Interviewer: The target is an OB domain-containing protein from Candidatus Thermoplasmatota, possibly just one domain of it: MTPLDEARGEPLTVGGEVVEVWEKGERLFARLRDDSGEGILVLEGSDRLAAQISGLRPGRRVLLIGVSVSESRGTRWIRLGKWGMIRFTD

The binder starts as this nanobody: QVQLVESGGGLVQAGGSLRLSCAASGIIFSNASMAWYRQDPGKQRALVARITTYGNTNYDDSVKGRFTISRDNAKNTVHLQMNSLKPEDTAVYYCNAFDLVDLESYWGQGTQVTVSS

In silico complex, binder last:
């Protein structure tokens, strides 16, 4: 598992606590925190719906498998890859 | 035009307290997730505390129980009450706003905190 402050590229596994969840347009966003830093998970389409059905909300702990991570203007963005998945670990 | 203006930094003895303040303008403050970061020389900025749009707080483990983040949406301000200060708390502290609507991060200019032993 890659610490969020070291996370860049693909494929990665990252994990942490969900601290903030919000929607804009057709996308769902979740801010994740681990001991090293933060990142924002971006979900759309069936991944968004699956996450909502599974109860993605602040306070949950997750493991994100098969993600890509990029950084733009100080924000770390996390996206599920083709075979990426969210596992709740709480 | 977004502006974040920090105040309240300075020199303090170990065991003392400081209250950092950040005044925000040019954003809809209730849409912003607010945070305090610190920067040590040669390092990336590190999260110290966050307060979300709904008021939930998160802290770096090194400051839990000593620092308190709070926000006043009526005054468009965020504060960091820093108690029981230690020399290792010495850093430049930055106010950060992440606007959940425009998906952009905004930064203040930073305020120096120096804790003498």
């Amino acid at each position: 598992m890659t610490p969020l402050d070291e996370a860049r590229g693909e494929p990665l596994t990252v994990g942490g606590e969900v601290v903030e969840v919000w929607e804009k347009g057709e996308r769902l966003f979740a801010r994740l925190r681990d001991d090293s830093g933060e990142g924002i998970l971006v979900l759309e389409g069936s991944d968004r719906l699956a996450a909502q059905i599974s109860g993605l909300r602040p306070g949950r702990r997750v493991l994100l498998i098969g993600v890509s991570v990029s950084e733009s203007r100080g924000t770390r963005w996390i996206r599920l890859g083709k075979w990426g998945m969210i596992r709740f670990t709480d | 035009q977004v502006q974040l203006v920090e105040s309240g930094g300075g020199l303090v003895q170990a065991g003392g307290s400081l209250r950092l303040s950040c005044a925000a303008s040019g954003i809809i403050f209730s849409n912003a997730s607010m945070a305090w970061y610190r920067q040590d020389p040669g390092k990336q900025r590190a999260l110290v505390a966050r307060i979300t749009t709904y008021g939930n707080t998160n802290y770096d483990d090194s400051v839990k129980g000593r620092f308190t983040i709070s926000r006043d949406n009526a005054k468009n301000t965020v504060h960091l009450q820093m108690n029981s200060l230690k020399p290792e708390d010495t850093a430049v502290y930055y106010c950060n706003a992440f606007d959940l609507v425009d998906l952009e991060s905004y930064w203040g200019q930073g305020t120096q905190v120096t804790v003498s032993s």

Where do they meet?

Designer: Mostly on the target's strands, where Trp22, Phe29 and Ile40 offer a hydrophobic patch to the nanobody's CDR3 loop. CDR1 and CDR2 meet a more charged area, including the target's Glu20, Arg31, Arg33 and Glu38. Numbering is sequential along each chain, not an antibody scheme. Structures and binding effects alike are computed, not measured, and may be mistaken.

Interviewer: What does changing the binder's phenylalanine 98 to glutamine do?

Designer: This CDR3 ring rests against the target's Trp22, Ile40 and Thr75. Predicted affinity falls sharply. No reliable pose emerges, probably because a polar amide replaces the ring poorly in that patch.

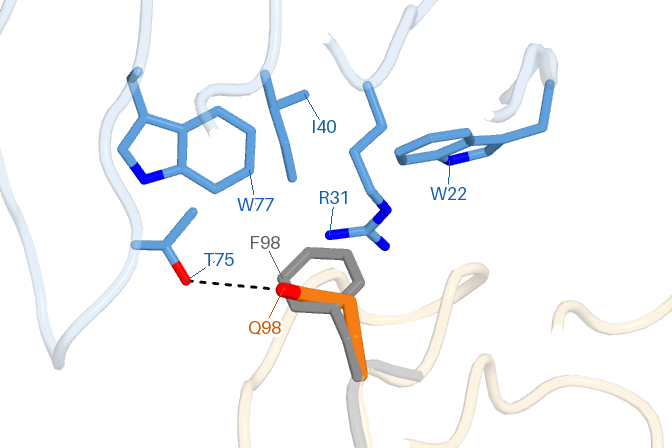
Phenylalanine 98 to glutamine, with the old side chain gray, the new one orange, and target residues including Trp22 and Ile40 blue. Only one of the repeated predictions is pictured each time, with dashes for its possible hydrogen bonds; some don't hold up in repeat predictions, and the text doesn't count them.

Interviewer: What about arginine 50 to aspartate, tyrosine 59 to glutamate and serine 105 to tyrosine?

Designer: In CDR2, Arg50 forms a salt bridge with target Glu38 and lies against the like-charged Arg31, while Tyr59 makes a backbone hydrogen bond to target Arg33. In CDR3, Ser105 grazes target Thr75. Computed binding goes far down, leaving the placement uncertain. Aspartate might repel Glu38, but the mutations' effects cannot be separated.

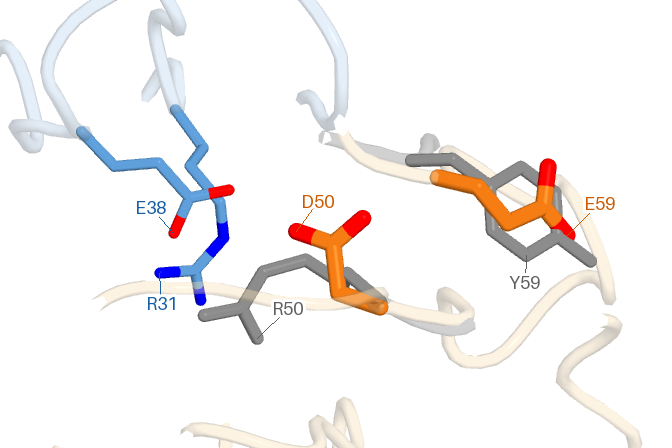
Arginine 50 to aspartate and tyrosine 59 to glutamate, overlaid on the baseline pose near target Arg31 and Glu38.

Interviewer: And leucine 103 to arginine?

Designer: Leu103, in CDR3, leans on the target's Trp22 and Phe29. The mutant is a much poorer predicted binder, with no dependable pose. A long, charged side chain may fit badly against those rings.

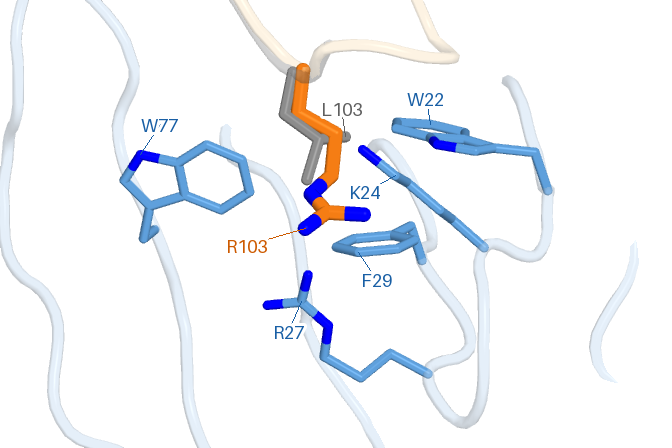
Leucine 103 to arginine, overlaid on the baseline pose near target Trp22 and Phe29.

Interviewer: How does serine 33 to glycine fare?

Designer: Ser33, in CDR1, hydrogen bonds to target Glu20. Predicted affinity is far lower, and the complex is unresolved. Losing the hydroxyl, or loosening the backbone, could be responsible.

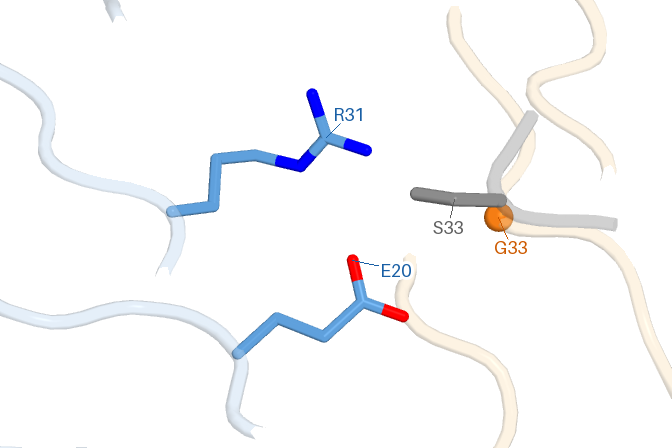
Serine 33 to glycine, beside target Glu20 and Arg31.

Interviewer: Suppose we combine arginine 50 to tyrosine, tyrosine 59 to aspartate and valine 101 to tryptophan?

Designer: Arg50 pairs with target Glu38, while Tyr59 and CDR3's Val101 make backbone hydrogen bonds to target Arg33 and Lys24, respectively. Computed binding goes down steeply. Without a trustworthy structure, the lost salt bridge is only one suspect.

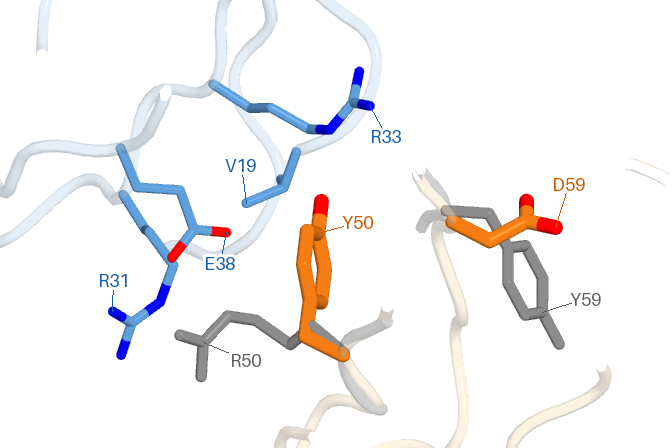
Arginine 50 to tyrosine and tyrosine 59 to aspartate, overlaid on the baseline pose near target Arg33 and Glu38.

Interviewer: And serine 33 to aspartate, tyrosine 59 to leucine and leucine 103 to valine?

Designer: The originals contact the target's Glu20, Arg33 and aromatic patch, respectively. This is a far poorer predicted binder that cannot be placed reliably. Aspartate may repel Glu20, and valine may fall short of the rings.

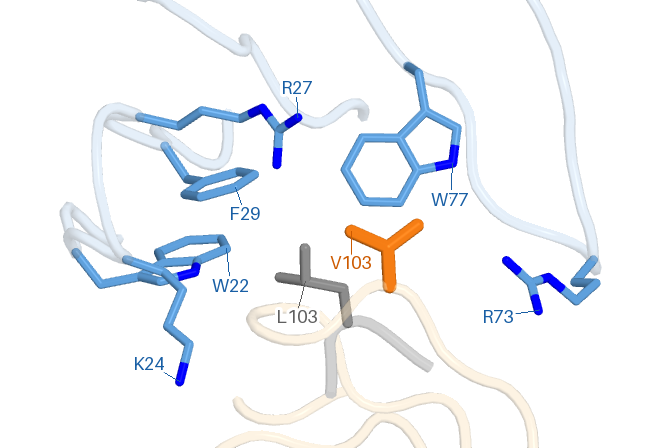
Leucine 103 to valine, beside target Trp22 and Phe29.

Interviewer: What about asparagine 58 to tyrosine?

Designer: Asn58, in CDR2, touches target Val19. Predicted affinity rises greatly, and this mutant replaces the starting design as the baseline. Tyr58 lies against the target's Glu17, Val19 and Arg33 and hydrogen bonds to the Val19 backbone. The gain plausibly comes from a broad ring that covers more surface while carrying a hydrogen-bonding group.

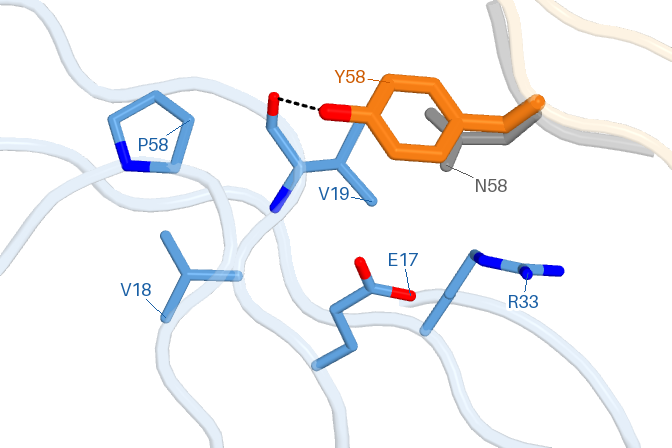
Asparagine 58 to tyrosine, beside target Glu17, Val19 and Arg33.

Interviewer: How about serine 33 to glutamate, leucine 100 to serine and serine 105 to aspartate?

Designer: Ser33 bonds to target Glu20, CDR3's Leu100 meets target Trp22 through packing and a backbone hydrogen bond, and Ser105 has no consistent partner. Predicted affinity falls a long way, with no settled pose. Repulsion from Glu20 and reduced packing could both contribute.

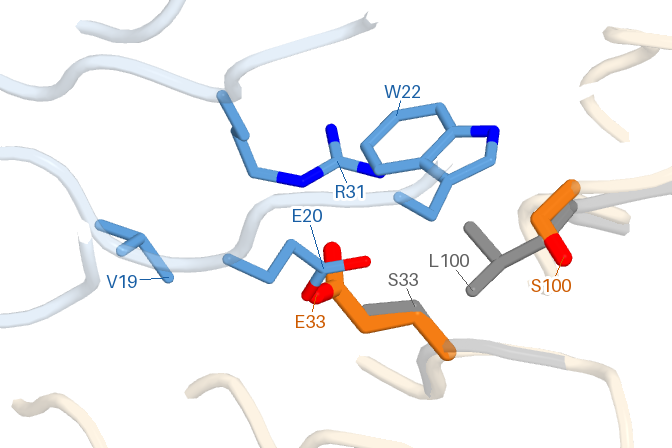
Leucine 100 to serine and serine 33 to glutamate, overlaid on the baseline pose near target Glu20 and Trp22.

Interviewer: And tyrosine 54 to alanine, leucine 100 to lysine and valine 101 to threonine?

Designer: Tyr54, in CDR2, makes no lasting contact, Leu100 sits on target Trp22, and Val101 has its backbone bond to target Lys24. Computed binding goes up, so all three mutations join Tyr58 in the baseline. Lys100 lies along the target's Trp22 and Glu20, forming a salt bridge with the latter. Thr101 keeps the backbone bond, and Ala54 stays unengaged. Lysine's hydrocarbon stem and charged tip seem suited to a ring beside an acid, though no mutant isolates its effect.

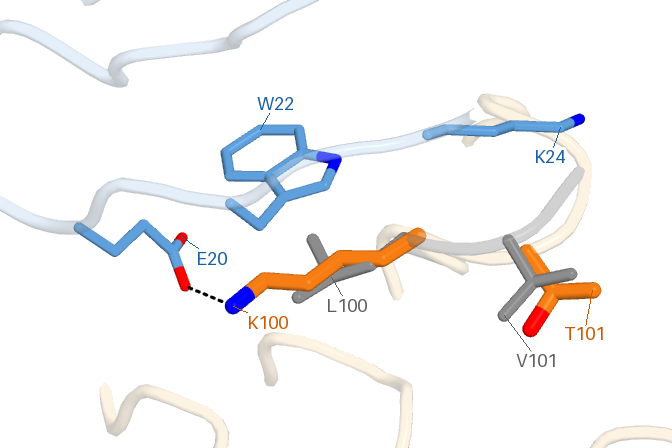
Leucine 100 to lysine and valine 101 to threonine, beside target Glu20, Trp22 and Lys24.

Interviewer: What follows from tyrosine 58 to phenylalanine, phenylalanine 98 to tyrosine and aspartate 102 to glutamate?

Designer: Tyr58 bonds to the target's Val19 backbone, Phe98 now touches target Trp22, Ile40 and Trp77, and CDR3's Asp102 brushes target Lys24. Predicted affinity is much lower, and the arrangement is uncertain. Removing one hydroxyl may cost a hydrogen bond, while adding the other may disturb the hydrophobic patch.

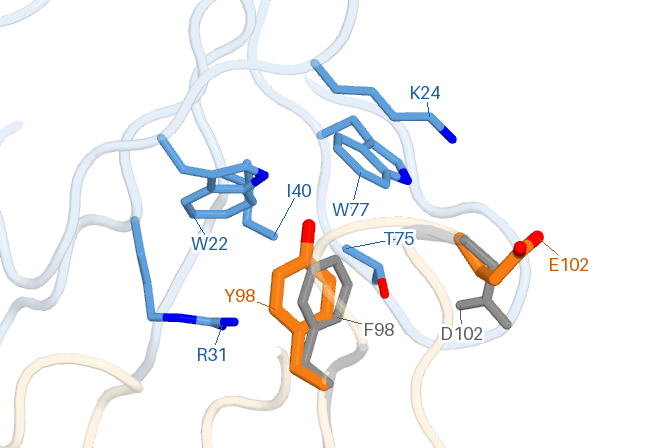
Phenylalanine 98 to tyrosine and aspartate 102 to glutamate, overlaid on the baseline pose near target Trp22, Lys24 and Ile40.

Interviewer: And tyrosine 58 to glutamate?

Designer: Besides its hydrogen bond, Tyr58 covers target Val19 and Arg33. Computed binding goes down heavily. Glu58 still touches both and gains a salt bridge to Arg33, but loses the Val19 bond and approaches the target's negative Glu38. Binder Tyr37 gains a hydrogen bond to Glu38, while binder Leu47 loses its Glu38 contact and Tyr59 its Arg33 bond. The losses and repulsion apparently outweigh the new salt bridge.

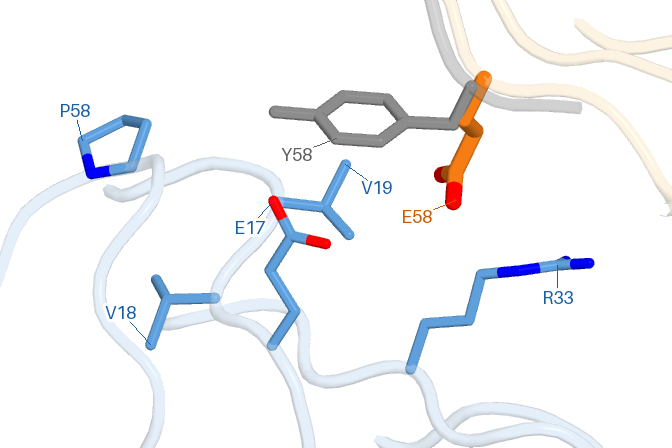
Tyrosine 58 to glutamate, beside target Val19 and Arg33.

Interviewer: What about serine 33 to glutamate, threonine 53 to tyrosine and tyrosine 59 to glutamate?

Designer: Ser33 bonds to target Glu20, which CDR2's Thr53 only skims, and Tyr59 bonds to target Arg33. The result is a much poorer predicted binder without a convincing pose. An acid facing Glu20 is again a possible cause.

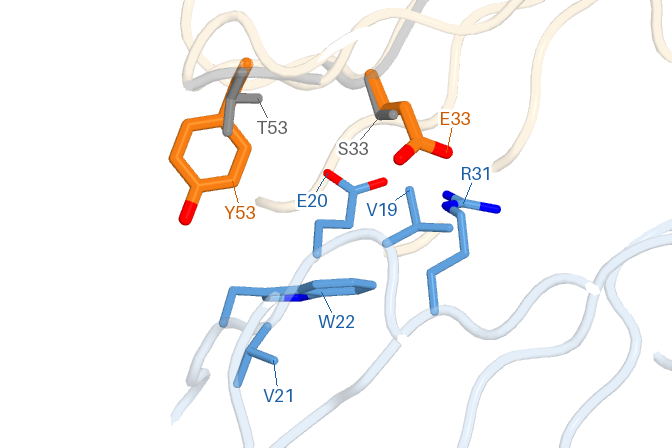
Serine 33 to glutamate and threonine 53 to tyrosine, overlaid on the baseline pose near target Glu20 and Arg31.

Interviewer: What does arginine 50 to threonine do?

Designer: Arg50 pairs with target Glu38 but sits close to the target's positive Arg31. Predicted affinity falls steeply. Thr50 touches and hydrogen bonds to Glu38. Binder Ser33, Leu47 and Thr53 gain contacts with target Arg31, Gly37 and Glu20, respectively, but Tyr58 loses its bond to target Val19. The additions seemingly cannot replace that bond and the salt bridge.

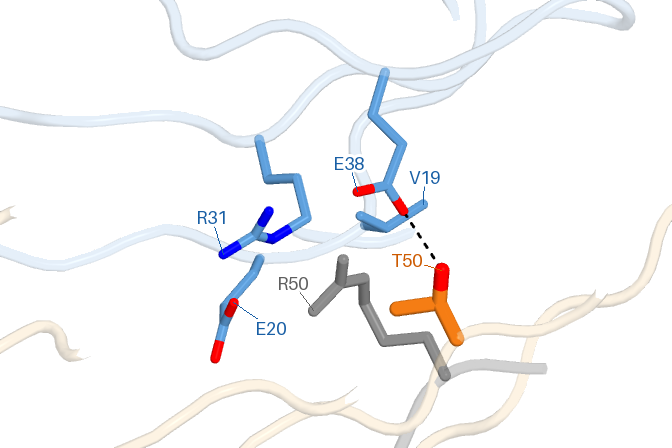
Arginine 50 to threonine, beside target Arg31 and Glu38.

Interviewer: And phenylalanine 98 to tyrosine alone?

Designer: Phe98 nestles among target Trp22, Ile40 and Trp77. Computed binding goes far down, with no credible placement. One hydroxyl is enough, perhaps because the patch has little tolerance for a polar group.

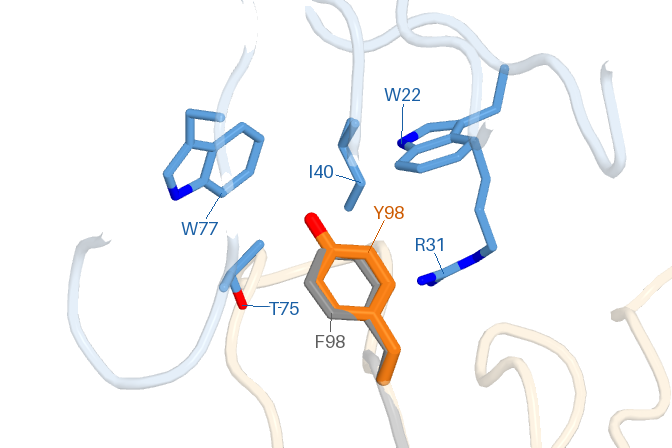
Phenylalanine 98 to tyrosine, overlaid on the baseline pose near target Trp22, Ile40 and Trp77.

Interviewer: How does leucine 103 to tyrosine fare?

Designer: Leu103 now contacts target Trp22, Lys24 and Phe29. Predicted affinity is far lower, and the pose is doubtful. Like arginine, tyrosine may be too large or too polar here.

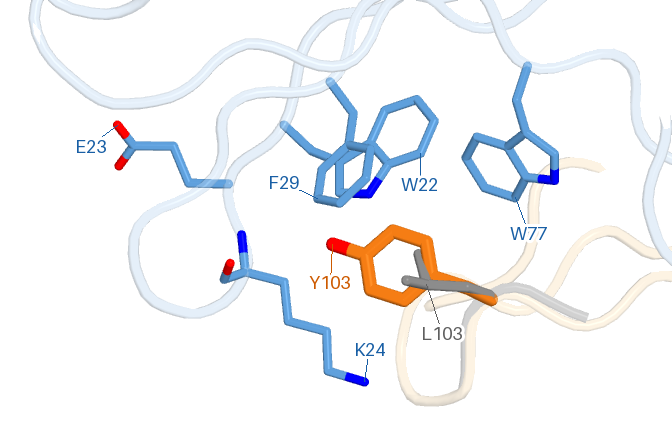
Leucine 103 to tyrosine, overlaid on the baseline pose near target Trp22, Lys24 and Phe29.

Interviewer: What about arginine 50 to tyrosine by itself?

Designer: Arg50 lies against target Arg31 and Glu38. This mutant is a far poorer predicted binder. Tyr50 rests on target Val19, Arg31 and Arg33, and binder Tyr37 gains a hydrogen bond to Glu38. However, binder Leu47 leaves Glu38, and Tyr58 loses its Val19 bond. As with threonine, the missing salt bridge and the disturbed neighbor are likely causes.

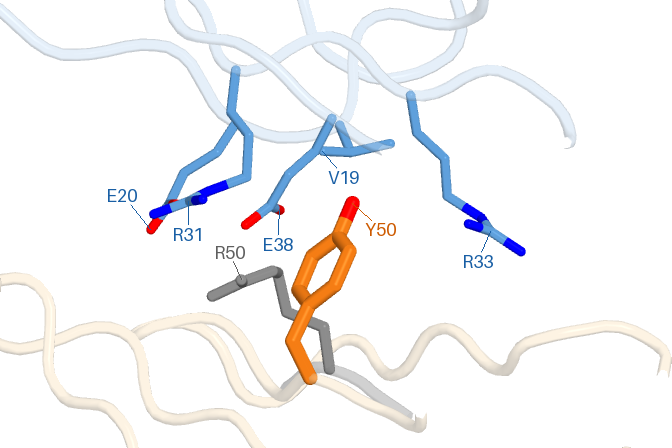
Arginine 50 to tyrosine, beside target Val19, Arg31, Arg33 and Glu38.

Interviewer: And glutamate 104 to proline?

Designer: Glu104, in CDR3, forms a salt bridge with Arg73 in a target loop. Predicted affinity falls sharply, and no clear pose remains. Proline removes the charge and may also distort CDR3.

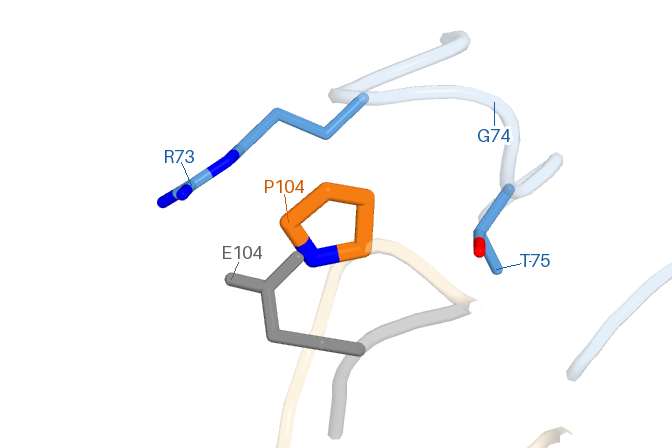
Glutamate 104 to proline, overlaid on the baseline pose near target Arg73.

Interviewer: Which design comes out best?

Designer: The baseline carrying Ala54, Tyr58, Lys100 and Thr101. Its modelled interface is confident, and its predicted affinity is far higher than at the start: QVQLVESGGGLVQAGGSLRLSCAASGIIFSNASMAWYRQDPGKQRALVARITTAGNTYYDDSVKGRFTISRDNAKNTVHLQMNSLKPEDTAVYYCNAFDKTDLESYWGQGTQVTVSS

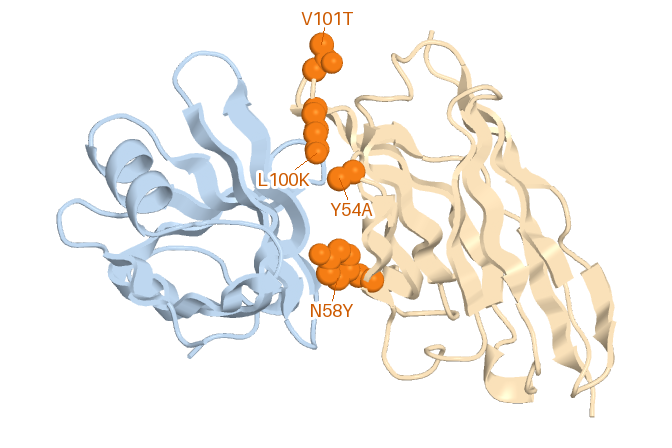
The final complex, with the target pale blue, the binder pale orange and side chains that differ from the start as orange spheres.

Interviewer: So what does this target want from a binder?

Designer: The predictions favor nonpolar side chains around the target's Trp22, specifically phenylalanine at binder position 98 and leucine at 103. At 58 they favor tyrosine, covering target Val19 and Arg33 and bonding to the Val19 backbone.

They also favor matched polar partners: Ser33 for target Glu20, Arg50 for target Glu38 despite the neighboring positive charge, and Glu104 for target Arg73. Lys100 probably helps by reaching Glu20, although that evidence comes from a combined mutant. Binder positions 59 and 101 add backbone hydrogen bonds, with less clear side-chain preferences.

The predictions argue against polar groups at 98, larger polar residues at 103, glycine at 33, glutamate at 58, proline at 104 and giving up Arg50. Acids at 33 and 59 also look unfavorable, but appear only alongside other mutations.